Target: Toxin ParE1, from Bacteria

Target sequence: MHKSKYKLSKLAQAHLHKIKNYTVINFSQMQWNSYKDTLLTGFQMLAENPAVGRSCNDIYQNGFYFPIGKHTAYFTKEDGFILVVAVLGQSQLPQNHLR

Starting binder: MKVTLKDLETLIKESKKTIKSEIAYVKRVKHKDPDEYKKRLSELKDLKESLRILKRLYRKKAAQ

Predicted starting complex, target first:
């Protein structure tokens, strides 16, 4: 039996680059290293448990989402893997990052 | 690359931290911005349900 995998779309990779840049500029490289690990752990959890995703068919046909940390992973269920199509902030206003 | 109990514990800890921050923010905007307040309550509801799901996954894996 093969272990479940995740893949990141080009758009999701771009979102992660934006989150990295924001985190390093406003906090530190060390905080990004820790938060990146949390995000990747969350993607792997979704790959192993895709049924926990909530449907968002109104946005993506056969799309699902689940919050991870301060972001929400949007993904589709594929044959043998999940495809993370977007990683968007739940609270992206500057005042949410000041506290 | 199998998610461990420690991995789920990390996700749960981070989820609790996010919920705590959101509750504090919701209190600050409640009387200042009704539209933002409503949006954040909906997001907080989703966050709390997701925490329940993570805890369920933890208990299920711990029982294996």
């Amino acid at each position: 039996m093969h272990k479940s995998k995740y893949k990141l779309s080009k758009l999701a990779q771009a979102h992660l680059h934006k989150i990295k840049n924001y985190t390093v500029i406003n906090f530190s490289q060390m905080q990004w290293n820790s938060y990146k690990d949390t995000l990747l752990t969350g993607f792997q959890m979704l790959a192993e448990n895709p049924a926990v995703g909530r449907s968002c068919n109104d946005i993506y046909q056969n799309g699902f989402y689940f919050p991870i940390g301060k972001h929400t992973a949007y993904f589709t269920k594929e044959d043998g893997f999940i495809l993370v199509v977007a990683v968007l902030g739940q609270s992206q206003l500057p005042q949410n990052h000041l506290r | 690359m199998k998610v461990t109990l420690k991995d789920l514990e990390t996700l749960i800890k981070e989820s609790k931290k996010t919920i705590k921050s959101e509750i504090a923010y919701v209190k600050r905007v409640k009387h200042k911005d009704p539209d933002e307040y409503k949006k954040r309550l909906s997001e907080l509801k989703d966050l709390k349900e997701s925490l329940r799901i993570l805890k369920r996954l933890y208990r299920k894996k711990a029982a294996q």

The structures and all effects on binding described here come from computation, so they are plausible estimates and have not been measured.

## Mutant 1: E49Y

Q: The starting binder is the first reference. What does E49Y, in its second helix, do?

A: The predicted effect is neutral, and the reference stays. Glu49 has no steady contact with the target, whereas the tyrosine rests against the target's Arg54. Elsewhere, the binder's Leu57 loses touch with the target's Val52, so a gain and a loss may offset each other.

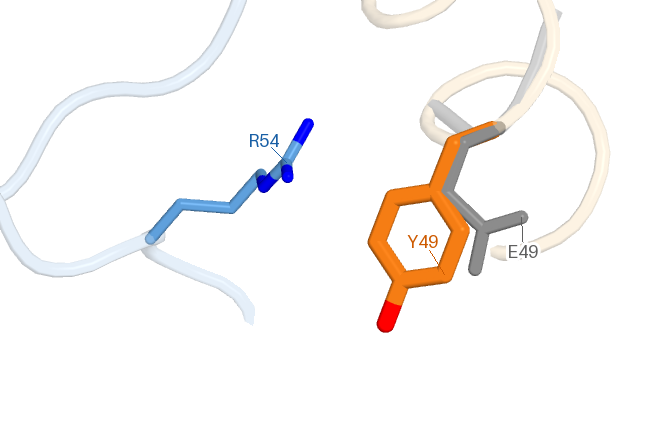
E49Y beside the target's Arg54, with the old side chain in gray, the new one in orange and target residues in blue. The close-ups each come from a single predicted structure, whose polar contacts are dashed; only those that persist from model to model count as bonds in the text.

## Mutant 2: T18L

Q: How does T18L, in the binder's first helix, compare with the reference?

A: It ranks far lower and is dropped. Thr18 lies against a target loop at Gly69 and Lys70 and makes a hydrogen bond to the Gly69 backbone. Leucine touches Lys70 and Gln90 but leaves Gly69. Having no hydroxyl, it cannot keep that bond, and it may also be too bulky to sit so close to the target's backbone.

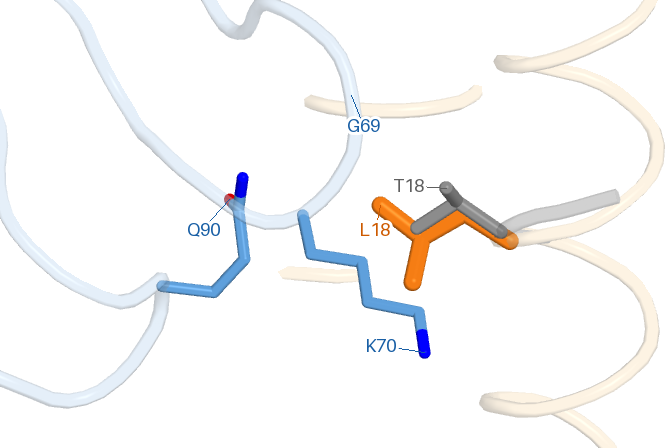
T18L with the target's Gly69, Lys70 and Gln90.

## Mutant 3: L57F

Q: What happens when L57F puts an aromatic ring near the end of the binder's second helix?

A: The mutation is predicted to impair binding severely and is not kept. Leu57 nestles against the target's Met45, Asn49 and Val52, and phenylalanine reaches the same residues. The contacts therefore do not explain the drop, though a broad, rigid ring may fit this surface less well than leucine does.

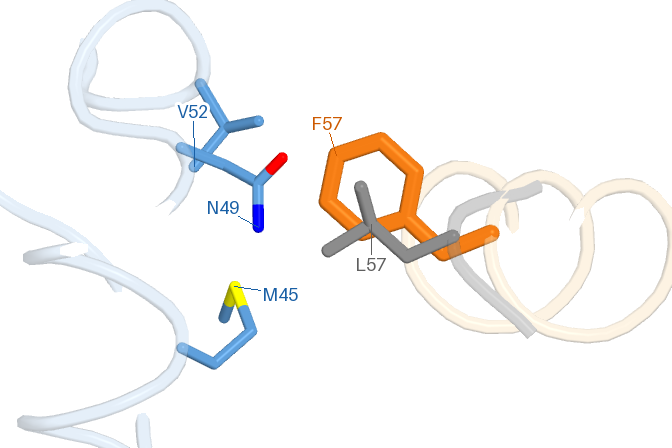
L57F with the target's Met45, Asn49 and Val52.

## Mutant 4: L57P

Q: How does L57P fare at the same position?

A: The predicted effect is strongly negative, so Leu57 stays. The mutant cannot be placed reliably on the target, which leaves no new contacts to examine. Proline lacks the backbone NH that a helix needs for hydrogen bonding, and it is shorter than leucine. It probably both distorts the helix and fails to cover the target's Met45, Asn49 and Val52.

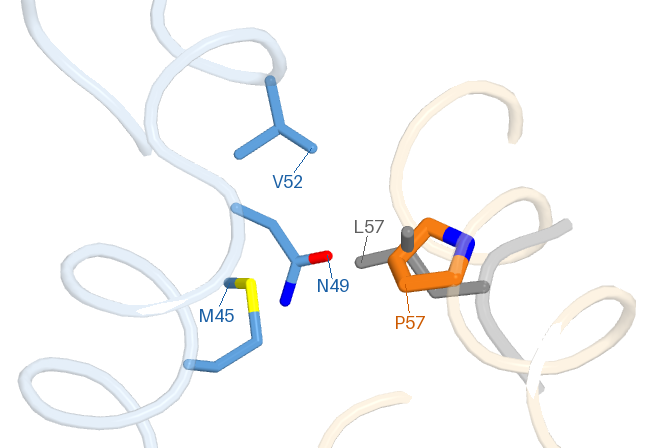
L57P with the target's Met45, Asn49 and Val52.

## Mutant 5: R40E

Q: R40E reverses a charge in the binder's second helix. What follows?

A: This mutant ranks lower and is set aside. Arg40 lies against the target's Ser91, in a loop, and makes a hydrogen bond to it. Glutamate only grazes that serine, and the binder's Leu57 also loses the target's Val52. Arginine's length and hydrogen-bond donors probably suit this loop better than a shorter, acidic side chain.

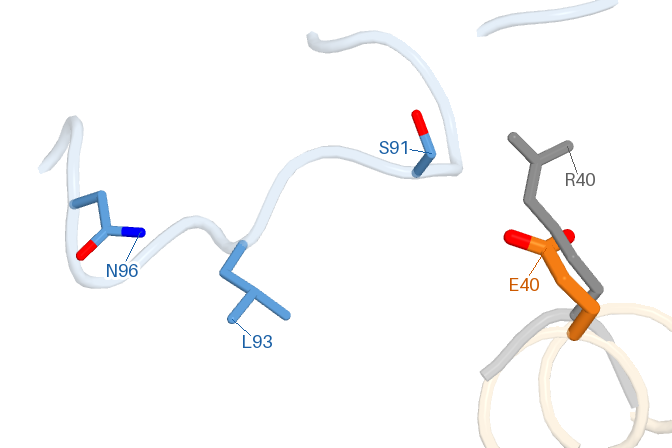
R40E with the target's Ser91, Leu93 and Asn96.

## Mutant 6: K2R

Q: What does K2R do in the loop at the binder's N-terminus?

A: The ranking is essentially unchanged, and Lys2 remains. Lysine just brushes the target's Glu48, while arginine brushes Gln44 and Glu48. The contact between the binder's Leu57 and the target's Val52 disappears. Both side chains are long and positive and neither engages firmly, which may be why the exchange matters little.

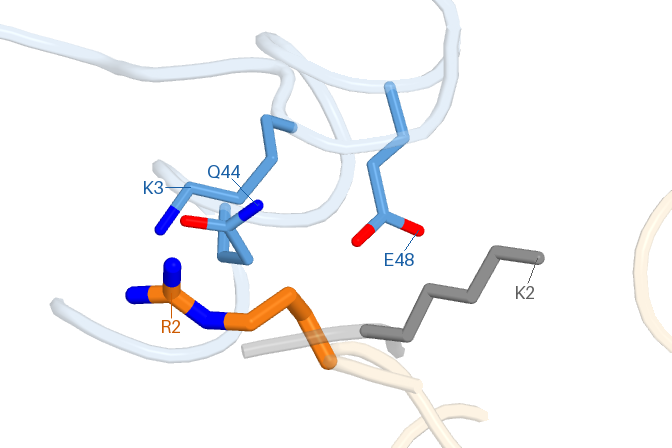
K2R with the target's Lys3, Gln44 and Glu48.

## Mutant 7: L11M

Q: L11M exchanges one hydrophobic residue for another in the binder's first helix. How does it rank?

A: It ranks far below the reference and is discarded. Leu11 sits on a target helix, covering Thr41, Gly42 and Met45. Methionine keeps Gly42 and Met45 but loses Thr41, and the binder's Glu14 comes away from the target's Thr38. Glycine has no side chain and so leaves a hollow on a helix surface. Branched leucine probably fills this one better than slender, flexible methionine.

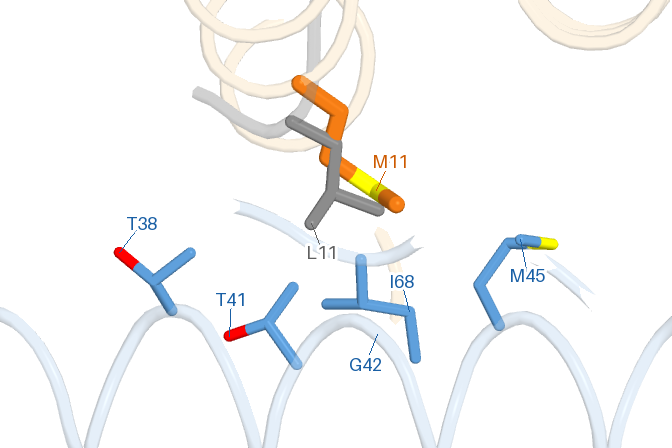
L11M with the target's Thr38, Thr41, Gly42, Met45 and Ile68.

## Mutant 8: L11A and L57Y

Q: What is the joint effect of L11A and L57Y, one in each binder helix?

A: The pair is predicted to impair binding greatly, and neither is kept. No dependable arrangement of the complex emerges. Alanine is presumably too small to cover the target's Thr41, Gly42 and Met45 as Leu11 does, and tyrosine may fit poorly against Met45, Asn49 and Val52. Either mutation or both could be responsible.

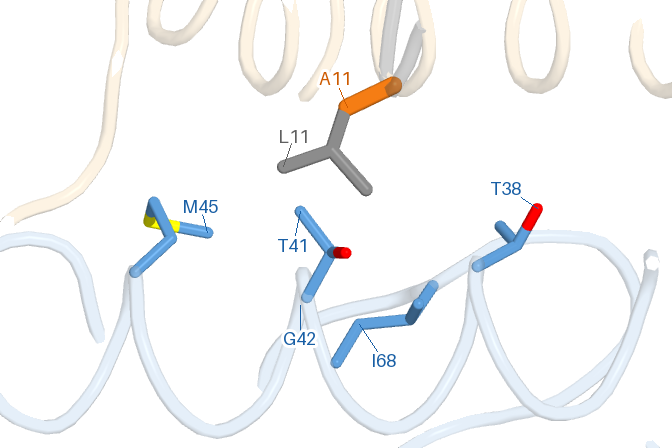
L11A with the target's Thr38, Thr41, Gly42, Met45 and Ile68, the mutant laid onto the earlier design's pose.

## Mutant 9: T10I

Q: What comes of T10I, which removes a hydroxyl from the binder's first helix?

A: Predicted binding is about the same, so the reference stands. Threonine and isoleucine both make only glancing contact with the target's Thr38. Position 10 seems to lie at the rim of the interface, where a more hydrophobic side chain has little to bury itself against.

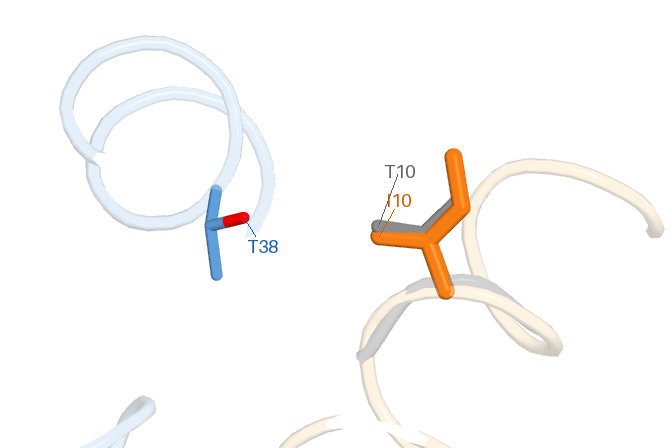
T10I with the target's Thr38.

## Mutant 10: S21E and L57W

Q: How does the binder respond to S21E in its first helix together with L57W in its second?

A: The predicted effect is negative and large, and both mutations are dropped. In the reference, Ser21 only skims the target's Lys70. Glutamate could in principle pair with that lysine, but the mutant's position on the target is too uncertain to tell. Tryptophan is a likely culprit, since phenylalanine alone at position 57 also ranks far lower, but the two mutations are not separated here.

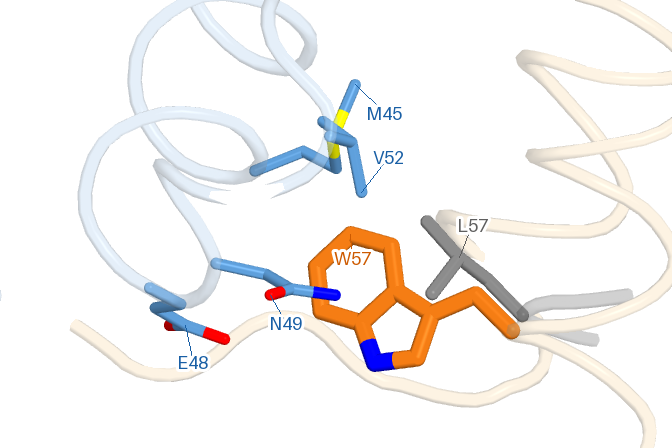
L57W with the target's Met45, Glu48, Asn49 and Val52.

## Mutant 11: V3A and E43D

Q: V3A shortens a side chain in the binder's N-terminal loop, and E43D shortens one in its second helix. What is the result?

A: The mutant ranks lower and is not carried forward. Val3 rests on the target's Gln44, Met45 and Glu48, with a backbone hydrogen bond to Glu48. Alanine keeps only the bond. Glu43 lightly touches the target's Gln90 and Ser91, and aspartate just Gln90. The binder's Leu57 also loses the target's Val52. The missing valine contacts look like the larger cost, although this mutant cannot establish that.

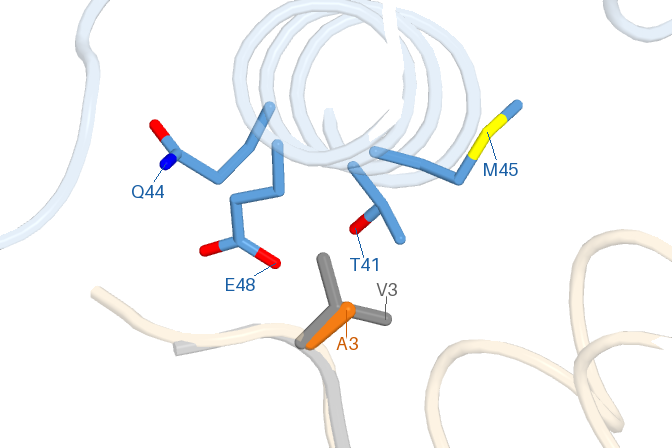
V3A with the target's Thr41, Gln44, Met45 and Glu48.

## Mutant 12: T18S and I53A

Q: What do T18S in the binder's first helix and I53A in its second do together?

A: They are predicted to improve binding greatly, and this mutant becomes the reference. Ser18 keeps the hydrogen bond to the backbone of the target's Gly69 while giving up threonine's other contacts with Gly69 and Lys70. Ala53 still touches the target's Val52 but, unlike isoleucine, no longer reaches Phe66. Meanwhile the binder's Leu54 gains contact with the target's Met45.

Smaller side chains may let the helices settle more comfortably onto the target. Together with T18L, this suggests that position 18 suits a small residue with a hydroxyl, but the gain belongs to the pair and cannot be assigned to either mutation.

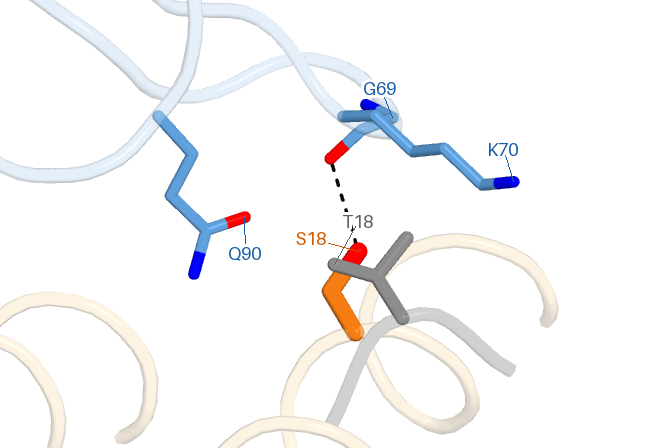
T18S with the target's Gly69, Lys70 and Gln90.

## Mutant 13: E14N

Q: With Ser18 and Ala53 now in place, what does E14N do in the binder's first helix?

A: It ranks far lower, so Glu14 stays. Glutamate lies against the target's Thr38, and asparagine replaces that contact with a hydrogen bond to the same residue. The binder's Arg40 also gains contacts with the target's Ser91 and Gln92, including a hydrogen bond to the Ser91 backbone. These contacts do not account for the drop. The lost length or charge may matter, as may asparagine's weaker tendency to form a helix.

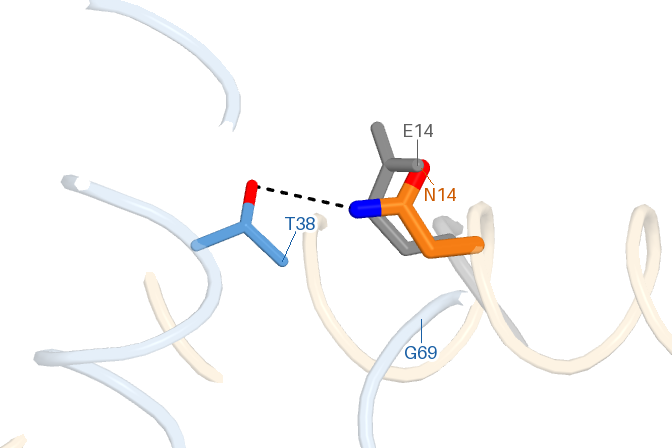
E14N with the target's Thr38 and Gly69.

## Mutant 14: M1S

Q: How does M1S, at the binder's first residue, compare with the reference?

A: The predicted effect is positive, and this mutant is the new reference. Met1 makes a backbone hydrogen bond to the target's Gln44, whereas Ser1 bonds to Glu48. The binder's Lys2 now rests against Gln44 and adds its own backbone hydrogen bond to Glu48. A small polar residue probably lets the N-terminal loop lie closer along this target helix, where the glutamate is a good hydrogen-bond acceptor.

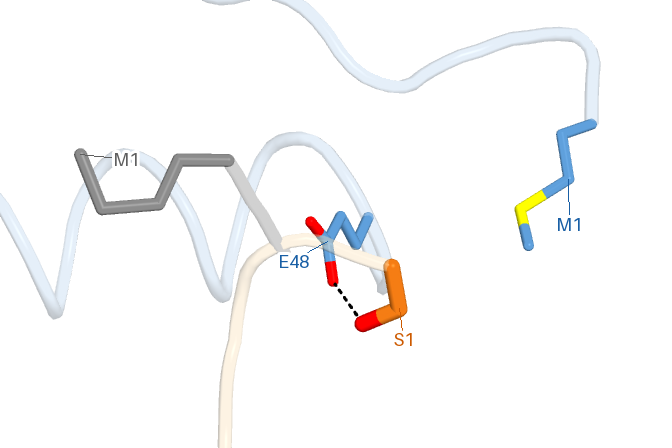
M1S with the target's Met1 and Glu48, the old binder laid onto the new pose.

## Mutant 15: L8Y and E49Y

Q: What happens when L8Y and E49Y put a tyrosine in each helix of the Ser1 reference?

A: The mutant ranks about level with the reference and is not adopted. Leu8 hardly reaches the target's Met45, while Tyr8 lies against it and makes a hydrogen bond to Asn49. In this reference, Glu49 forms a salt bridge with the target's Arg54. Tyr49 trades that for resting against Arg54 and bonding to the backbone of the target's Val52. The binder's Asp46 and Ala53 also gain contact with the target's Tyr65 and Phe66, respectively. The lost salt bridge may offset these additions, and a larger interface does not automatically rank higher.

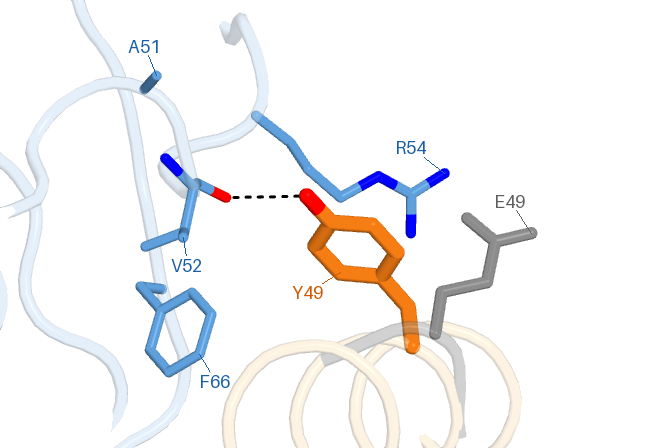
E49Y with the target's Ala51, Val52, Arg54 and Phe66.

## Mutant 16: V3P and L11F

Q: What is the effect of V3P in the binder's N-terminal loop combined with L11F in its first helix?

A: Together they are predicted to impair binding sharply, and the reference is retained. Pro3 touches the target's Thr41, Gln44 and Met45, but loses Glu48 and the backbone hydrogen bond to it, as expected of a residue with no backbone NH. The binder's Ser1 and Lys2 lose their bonds to Glu48 too, and Lys2 leaves Gln44. Phe11 keeps the target's Thr41 and Gly42 but not Met45. Both the loosened loop and a poorly fitting ring could contribute.

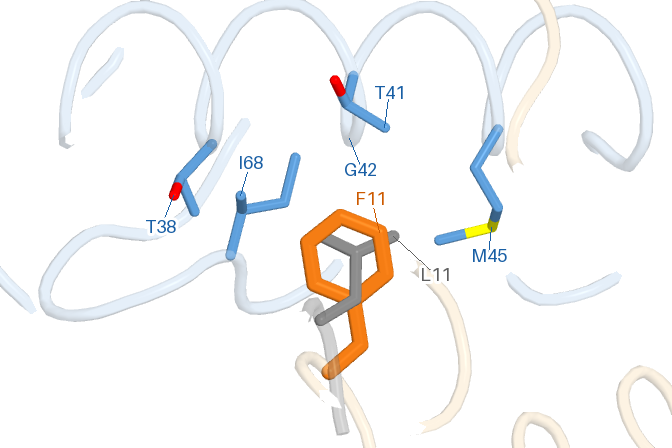
L11F with the target's Thr38, Thr41, Gly42, Met45 and Ile68.

## The final design

The best design overall is mutant 14, which carries M1S, T18S and I53A. It ranks far higher than the starting binder, and its interface is predicted with confidence.

Final binder: SKVTLKDLETLIKESKKSIKSEIAYVKRVKHKDPDEYKKRLSELKDLKESLRALKRLYRKKAAQ

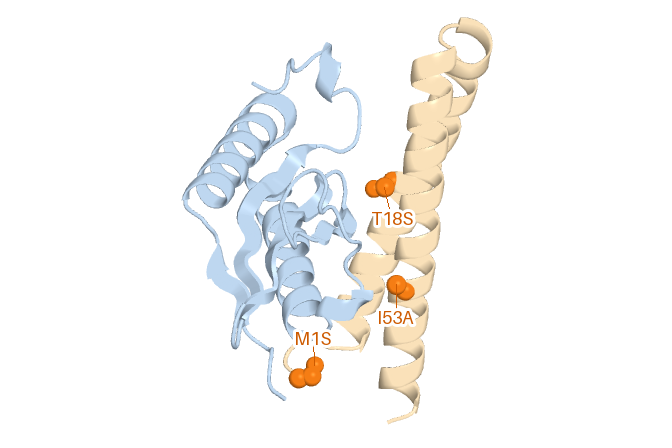
The whole final complex, with the target in pale blue, the binder in pale orange and the side chains that differ from the start as orange spheres.

## What ParE1 wants from a binder

The predictions favor a closely fitted hydrophobic center around the target's Met45, supplied by the binder's Val3, Leu11, Leu54 and Leu57. Leucine is the preferred side chain at positions 11 and 57, where every mutant with a replacement ranks far lower, although several also carry a second mutation. The binder's Leu47, Ser50 and Leu54 extend the interface over the target's strand at Phe66 and Pro67.

Around this center, the predictions favor small residues and well-placed polar groups. Ser18, bonded to the backbone of the target's Gly69, is favored in combination with Ala53 beside the target's Val52. Ser1 and the backbone of Lys2 and Val3 hold the target's Glu48. The binder's Glu14 is preferred to asparagine beside the target's Thr38, and its Arg40 to glutamate beside Ser91. In the final model, the binder's Asp46 and Glu49 form salt bridges with the target's Arg54, although position 49 also tolerates tyrosine. Positions 2 and 10 accept the substitutions tried with little predicted effect.

The predictions argue against aromatic rings or proline at position 57, even a mild change such as methionine at position 11, and a bulky residue without a hydroxyl at position 18. Less directly, they discourage shrinking Val3 or replacing it with proline. Overall, they favor good fit and preserved backbone hydrogen bonds over added bulk.